Scientist: A histidine sits on a strand of this bacterial 3'-5' exonuclease, facing a 64-residue minibinder.

The target is: MTTFTAIDFETANNARDSACAIGLVRVEQGKIVAEAVHLIRPPSLEFRFTWVHGITRDDVADAPDFATLWPEIAPFFEGVDFISAHNARFDRGVLEGCCDTYGLTPPPLPYLCTVDLARKMWNLRPTKLPDVCRYLAIPLDHHRADSDSRACAAIVIAALEDGWQHAAA

The starting binder is: MEWKEYRFRYRGFEITIKVSPEEGVWLYVRSRRGRLLWRFIRREQESEEAALEFGLKKARRMVR

This is the structural model for those sequences.
């Protein structure tokens, strides 16, 4: 009965509103039912993290900004029990920062950190996304928003299969 | 795996829609320079025609 959406942001620089890509994976009843990846044109085209994720200012020149993209993103959060992310504090901050910059309301949803989940379920150390994916035999092309968000969803699905329950009450 | 693939240009963007009864609808929008801007996948569709209509509507909204 658990419905959730896994997210992953890539950011252009240290500003919380500098999202340049988002991956989204919606899961209903343990099955992925929808996925998206979007490039985003951030408010500043100062790129400091291309060496990490491979995204350049030229890549996003034709991309919509976050406000324009919001009608395509927001439906992923409708009717979900929580948002999941690997190191969720980061992705929550980016989502809230982008929403704030553009006068949008972030989803009033709890977050599930898959770092915390992996430590709880499998006592994993270290718990970086590649480490967890290696343990669970989840395919990963790390630092790509589509692959990272799908891996995040797979971690939650594996936990559900191993008896994890979301404490909705 | 059986796919039907539809490719066209709209407002300078290259749009690819792939549909399959087993895999749903896969939508790709590429910029004028070939950069993938957007990929969307919905795994459950009612029919092949409904999947294509969904993909077309979604793509046009993204590149309006």
């Amino acid at each position: 009965m658990t419905t959730f959406t896994a997210i992953d942001f890539e950011t252009a620089n240290n500003a919380r509103d500098s999202a340049c890509a988002i991956g989204l994976v919606r899961v209903e009843q343990g099955k992925i039912v929808a996925e998206a990846v979007h490039l985003i044109r951030p408010p500043s085209l100062e790129f400091r993290f291309t060496w990490v994720h491979g995204i350049t200012r030229d890549d996003v020149a034709d991309a919509p900004d976050f406000a324009t993209l919001w009608p395509e993103i927001a439906p992923f959060f409708e009717g979900v029990d929580f948002i999941s992310a690997h190191n969720a504090r980061f992705d929550r901050g980016v989502l809230e920062g982008c929403c704030d910059t553009y006068g949008l309301t972030p989803p009033p949803l709890p977050y599930l950190c898959t770092v915390d989940l992996a430590r709880k379920m499998w006592n994993l150390r270290p718990t970086k996304l590649p480490d967890v994916c290696r343990y669970l035999a989840i395919p990963l092309d790390h630092h790509r928003a589509d692959s990272d968000s799908r891996a995040c969803a797979a971690i939650v699905i594996a936990a559900l299969e191993d008896g994890w329950q979301h404490a909705a009450a | 795996m059986e796919w039907k693939e539809y490719r066209f240009r709209y407002r300078g963007f290259e749009i690819t829609i792939k549909v399959s009864p087993e895999e749903g609808v896969w939508l790709y929008v590429r910029s004028r320079r070939g950069r993938l801007l957007w990929r969307f996948i919905r795994r459950e569709q009612e029919s092949e025609e409904a999947a294509l209509e969904f993909g077309l509507k979604k793509a046009r909204r993204m590149v309006r």

How do they meet?

Colleague: That histidine, target His38, touches binder Trp38 and Met62, while the binder's fourth strand pairs with the target's strand through backbone hydrogen bonds. All structures and effects here come from comparing predictions, not from measurements.

Scientist: Swaps are always in the binder, each made on the best design so far, the parent. Trp38Tyr/Met62His: keep or toss?

Colleague: Toss; predicted binding worsens sharply. Strand residue Trp38 hydrogen-bonds to target His38, and helix residue Met62 nestles against target His38, Leu69 and Glu72. With both replaced, no reliable pose emerges, perhaps because the more polar pair covers this patch poorly.

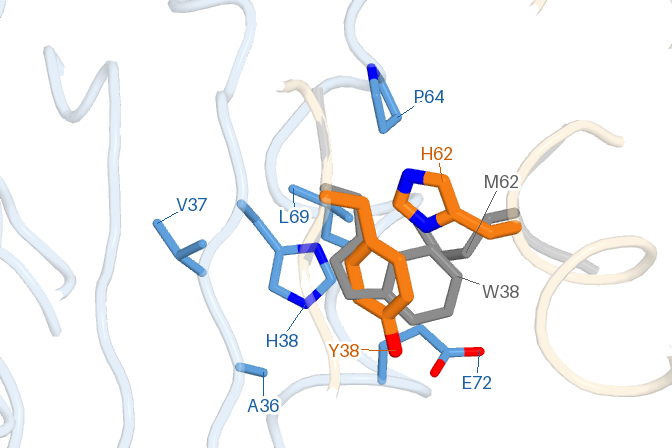
Trp38Tyr/Met62His near target His38, Leu69 and Glu72, with old side chains gray, new ones orange and target residues blue. Throughout, dashed lines are the polar contacts of just the one model drawn; the text goes by what most predictions agree on, which may be fewer bonds.

Scientist: Assume Arg43Glu/Met62Trp. Is binding predicted to drop?

Colleague: Yes, steeply, with no dependable docking. Loop residue Arg43 salt-bridges target Glu35, which glutamate could repel, and tryptophan may crowd Met62's space. Either swap could be responsible.

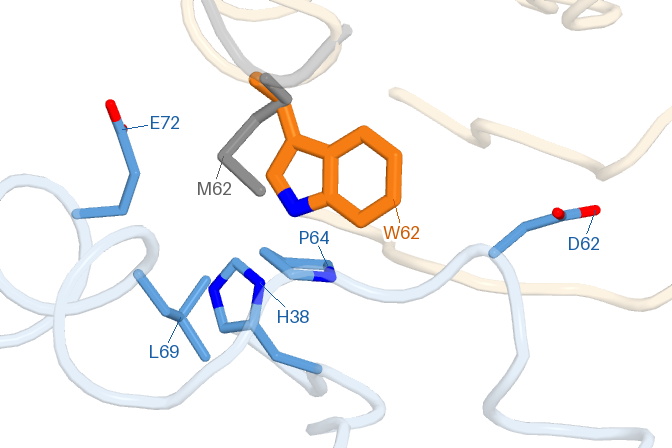
Met62Trp laid onto the parent's pose, near target His38, Leu69 and Glu72.

Scientist: What happens with Leu37Ala/Trp38Thr/Arg39Leu?

Colleague: Predicted binding increases greatly, making this the parent. The fourth strand shifts register: backbone bonds to target Leu39 and Val37 pass from binder positions 37 and 39 to 36 and 38. Ala37 now touches target His38, as Trp38 does in the start. Position 39 trades a salt bridge with target Asp146 for nonpolar contact with target Ala36 and Phe76, which suits leucine, though no swap earns sole credit.

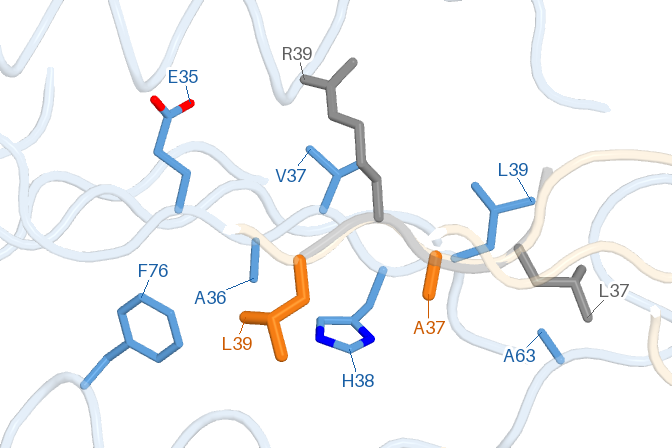
Arg39Leu and Leu37Ala beside target Ala36, His38 and Phe76.

Scientist: Thr38Ile/Ile41Met/Arg42Glu: keep or toss?

Colleague: Toss; modelled binding is far worse, and the placement uncertain. In the parent, Thr38 pairs with target Val37, Ile41 grazes target Val33 and Ala34, and loop residue Arg42 bonds to the backbone of target Ile32 and Val33. Together, the swaps may unsettle that pairing.

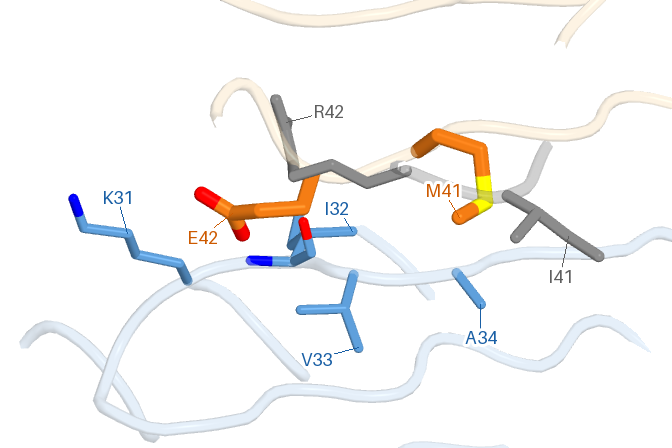
Arg42Glu and Ile41Met beside target Lys31 through Ala34.

Scientist: Assume Phe13Arg/Leu39Asp/Phe40Lys. Should binding drop?

Colleague: Yes, it's predicted to plunge, leaving no convincing pose. Phe13, on the second strand, lacks steady contact, while Phe40 pairs with target Glu35. Binder Leu39 lies against target Ala36 and Phe76, where burying aspartate's charge is plausibly costly.

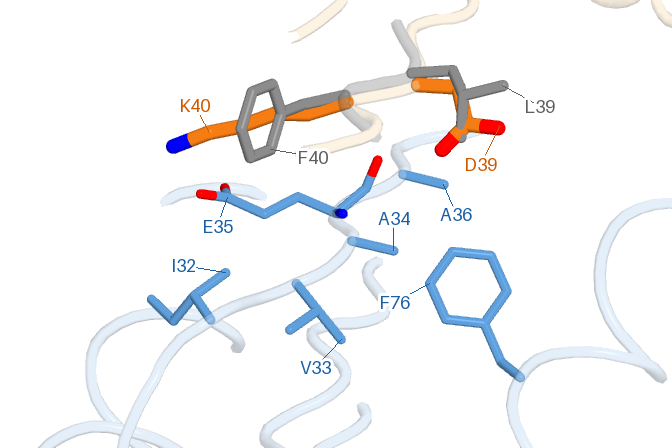
Phe40Lys and Leu39Asp overlaid on the parent's pose, near target Glu35, Ala36 and Phe76.

Scientist: What does Leu36Lys/Phe40Ile do?

Colleague: Computed binding decreases greatly, with no settled arrangement. Both strand positions make backbone bonds in the parent, and Leu36 also rests against target Asp62 and Ala63. Lysine may fit there poorly despite the nearby acid, but isoleucine could contribute too.

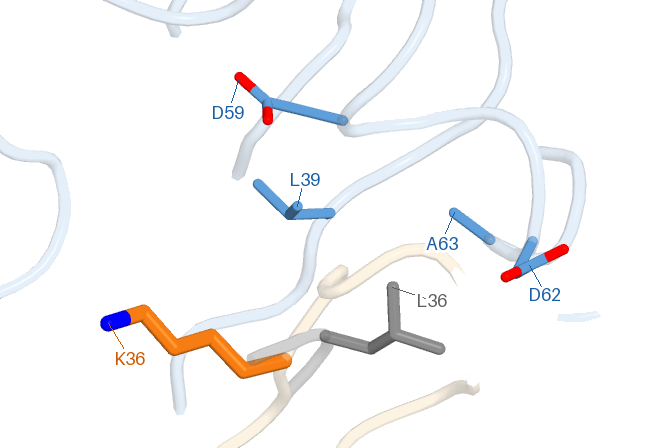
Leu36Lys placed on the parent's pose, near target Leu39, Asp62 and Ala63.

Scientist: Arg61Glu/Arg64Trp: keep or toss?

Colleague: Toss; predicted binding is much weaker. Helix residue Arg61 only brushes target Glu72, but glutamate puts two negative charges together. That repulsion may outweigh terminal Trp64's new contact with target Pro64 and a salt bridge gained between binder Lys58 and target Glu72.

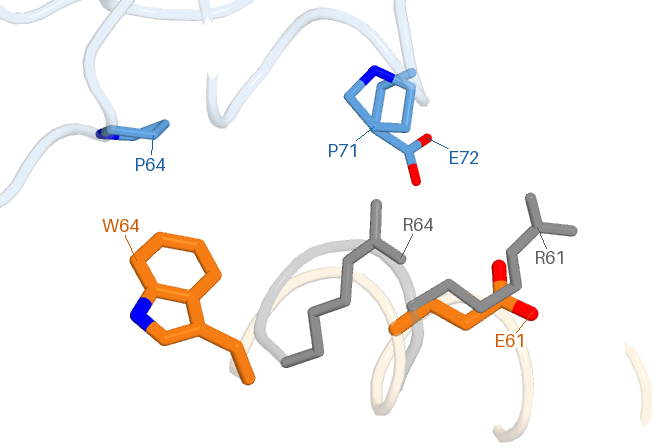
Arg61Glu/Arg64Trp beside target Pro64, Pro71 and Glu72.

Scientist: Assume Phe40Lys/Arg42Asn. Is a drop predicted?

Colleague: No, binding is predicted to rise, and this becomes the parent. Both positions keep their backbone bonds, to target Glu35 and Val33, while shedding some other contacts. Binder Arg43 gains contact with target Val33 and a salt bridge to target Glu28, which may help despite the nearby positive charge of target Arg26.

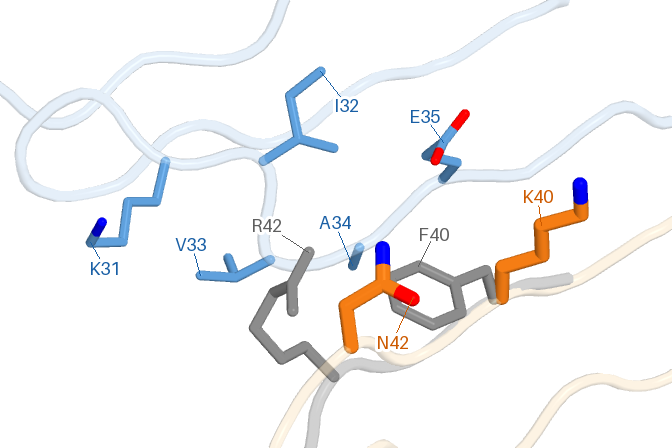
Phe40Lys/Arg42Asn along target Lys31 through Glu35.

Scientist: What happens with Lys40Arg/Asn42Arg?

Colleague: Predicted binding decreases. The backbone bonds persist, and Arg42 adds contact with target Ile32 and a salt bridge to target Glu35. However, binder Arg61 loses its bridge to target Glu72. That exchange doesn't clearly explain the decline.

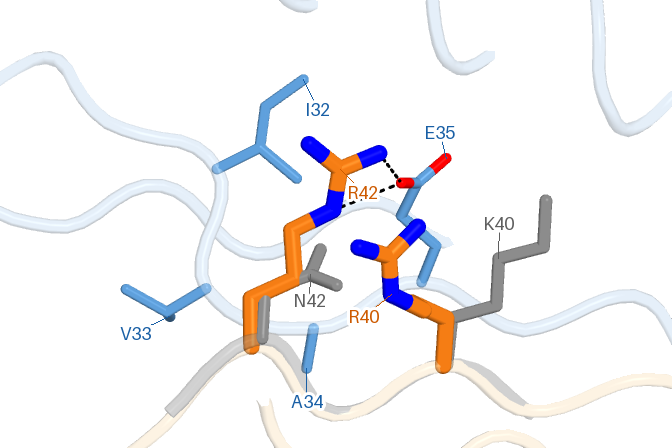
Lys40Arg/Asn42Arg beside target Ile32, Val33 and Glu35.

Scientist: Arg35Phe/Arg43His: keep or toss?

Colleague: Either; predicted binding is about level, so the parent stays. Strand position 35 exchanges an unfavorable neighbor, target Arg144, for packing against target Val37 and Leu39. His43 lacks the bridge to target Glu28, so gains and losses may cancel.

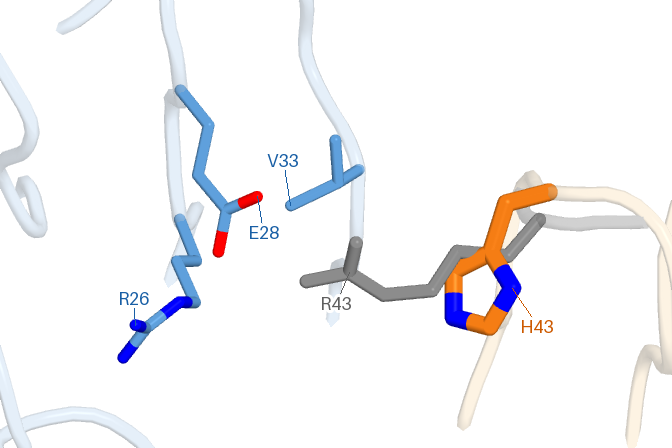
Arg43His near target Arg26, Glu28 and Val33.

Scientist: Assume Phe13Tyr/Ala37Ser/Gln45Phe. Does binding fall?

Colleague: Yes, it's predicted to fall. Tyr13 hydrogen-bonds to target Asp62's backbone and Ser37 to target His38, while loop position 45 has no steady contact either way. Binder Arg43 loses its hold on target Glu28 and Val33, possibly outweighing those additions.

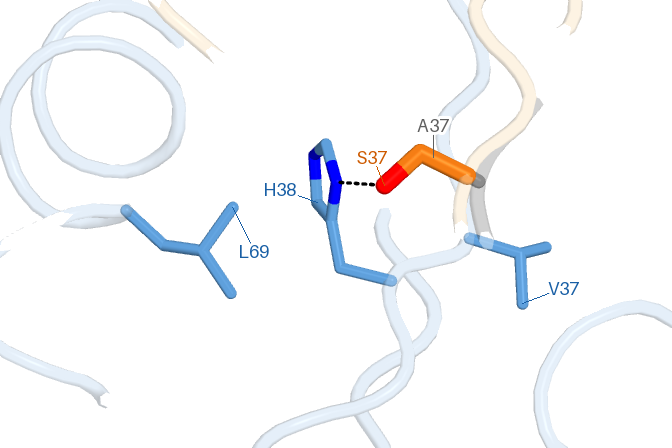
Ala37Ser beside target Val37, His38 and Leu69.

Scientist: What does Tyr10Leu/Arg35Pro/Ala37Ser do?

Colleague: Modelled binding increases, giving a new parent. Ser37 again adds a hydrogen bond to target His38, and Pro35, just grazing target Leu39, removes a positive charge near target Arg144. Both may help. Position 10, on the first strand, makes no steady contact before or after.

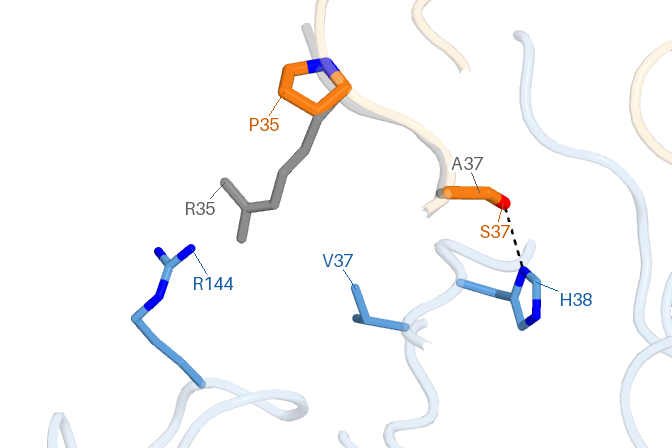
Ala37Ser and Arg35Pro with target Val37, His38 and Arg144.

Scientist: Phe13Tyr/Arg33Lys/Leu39Ala: keep or toss?

Colleague: Toss; predicted binding worsens, although Tyr13 bonds to target Asp62's backbone. In the loop, Lys33 loses arginine's salt bridge to that aspartate, and Ala39 no longer reaches target Phe76. Both shorter side chains may loosen the fit.

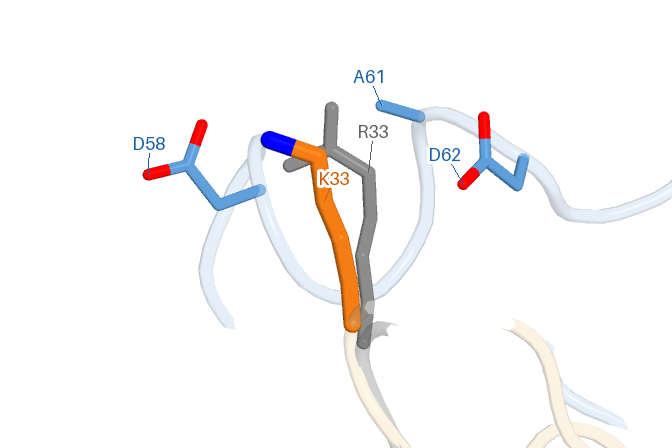
Arg33Lys near target Asp58, Ala61 and Asp62.

Scientist: Assume Phe13Tyr/Ile41Val. Is binding expected to drop?

Colleague: No, it's expected to stay about level, and the parent remains. Tyr13 makes the same bond, and Val41 skims target Val33 and Ala34 as isoleucine does. This suggests the earlier Tyr13 designs suffer from their other swaps.

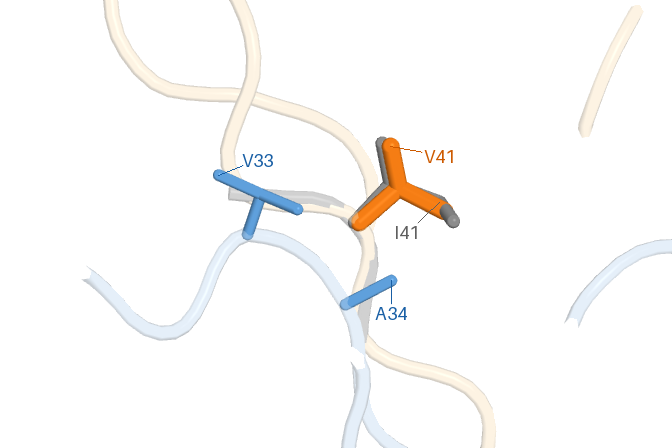
Ile41Val beside target Val33 and Ala34.

Scientist: What happens with Lys58Tyr/Arg60Asp, in the helix?

Colleague: Predicted binding roughly stays put, as does the parent. Tyr58 still leans on target Glu72 without lysine's salt bridge, suggesting that bridge is dispensable. Neither residue at position 60 steadily touches the target.

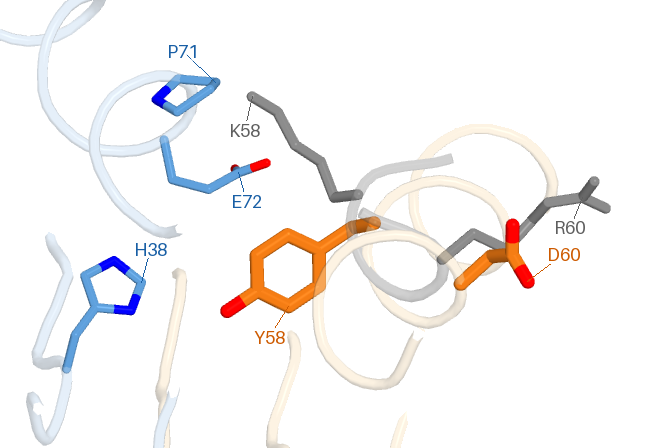
Lys58Tyr/Arg60Asp with target His38, Pro71 and Glu72.

Scientist: Leu39Asp/Lys40Tyr/Asn42Gly: keep or toss?

Colleague: Toss; computed binding worsens greatly, with no trustworthy pose. Aspartate again replaces the leucine facing target Phe76. Tyrosine and flexible glycine could also disturb the backbone pairing with target Glu35 and Val33, so the cause isn't isolated.

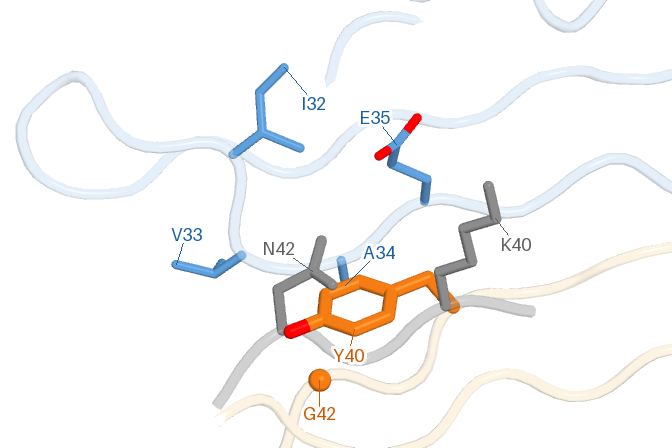
Lys40Tyr and Asn42Gly superimposed on the parent's pose, along target Ile32 through Glu35.

Scientist: Which design comes out best overall?

Colleague: The one carrying Tyr10Leu/Arg35Pro/Leu37Ser/Trp38Thr/Arg39Leu/Phe40Lys/Arg42Asn. It is predicted to bind far better than the start, with a confidently modelled interface.

Its sequence is: MEWKEYRFRLRGFEITIKVSPEEGVWLYVRSRRGPLSTLKINREQESEEAALEFGLKKARRMVR

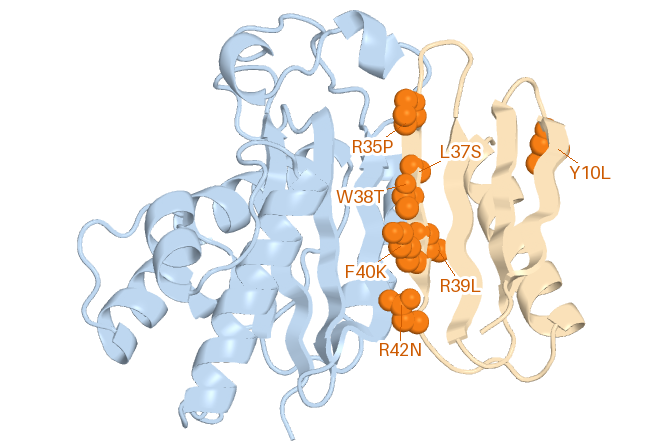
The final complex, with the target pale blue, the binder pale orange and side chains that differ from the start as orange spheres.

Scientist: So what does this target want from a binder?

Colleague: The predictions favor strand pairing, with binder positions 36, 38, 40 and 42 bonding to the backbone of target Leu39, Val37, Glu35 and Val33 respectively. Leucine, threonine, lysine and asparagine fill those places in the best design. Between them, the models favor a small residue at 37, such as serine bonding to target His38, and a hydrophobic leucine at 39 reaching target Phe76.

Around the strand, the favored design sets Arg33 against target Asp62, Arg43 against target Glu28, and Met62 against target His38. The predictions discourage acids at binder 39 or near target Glu72, shrinking binder Leu39, lysine at 36, and histidine or tryptophan at 62. Because the swaps come in groups, each preference remains an inference.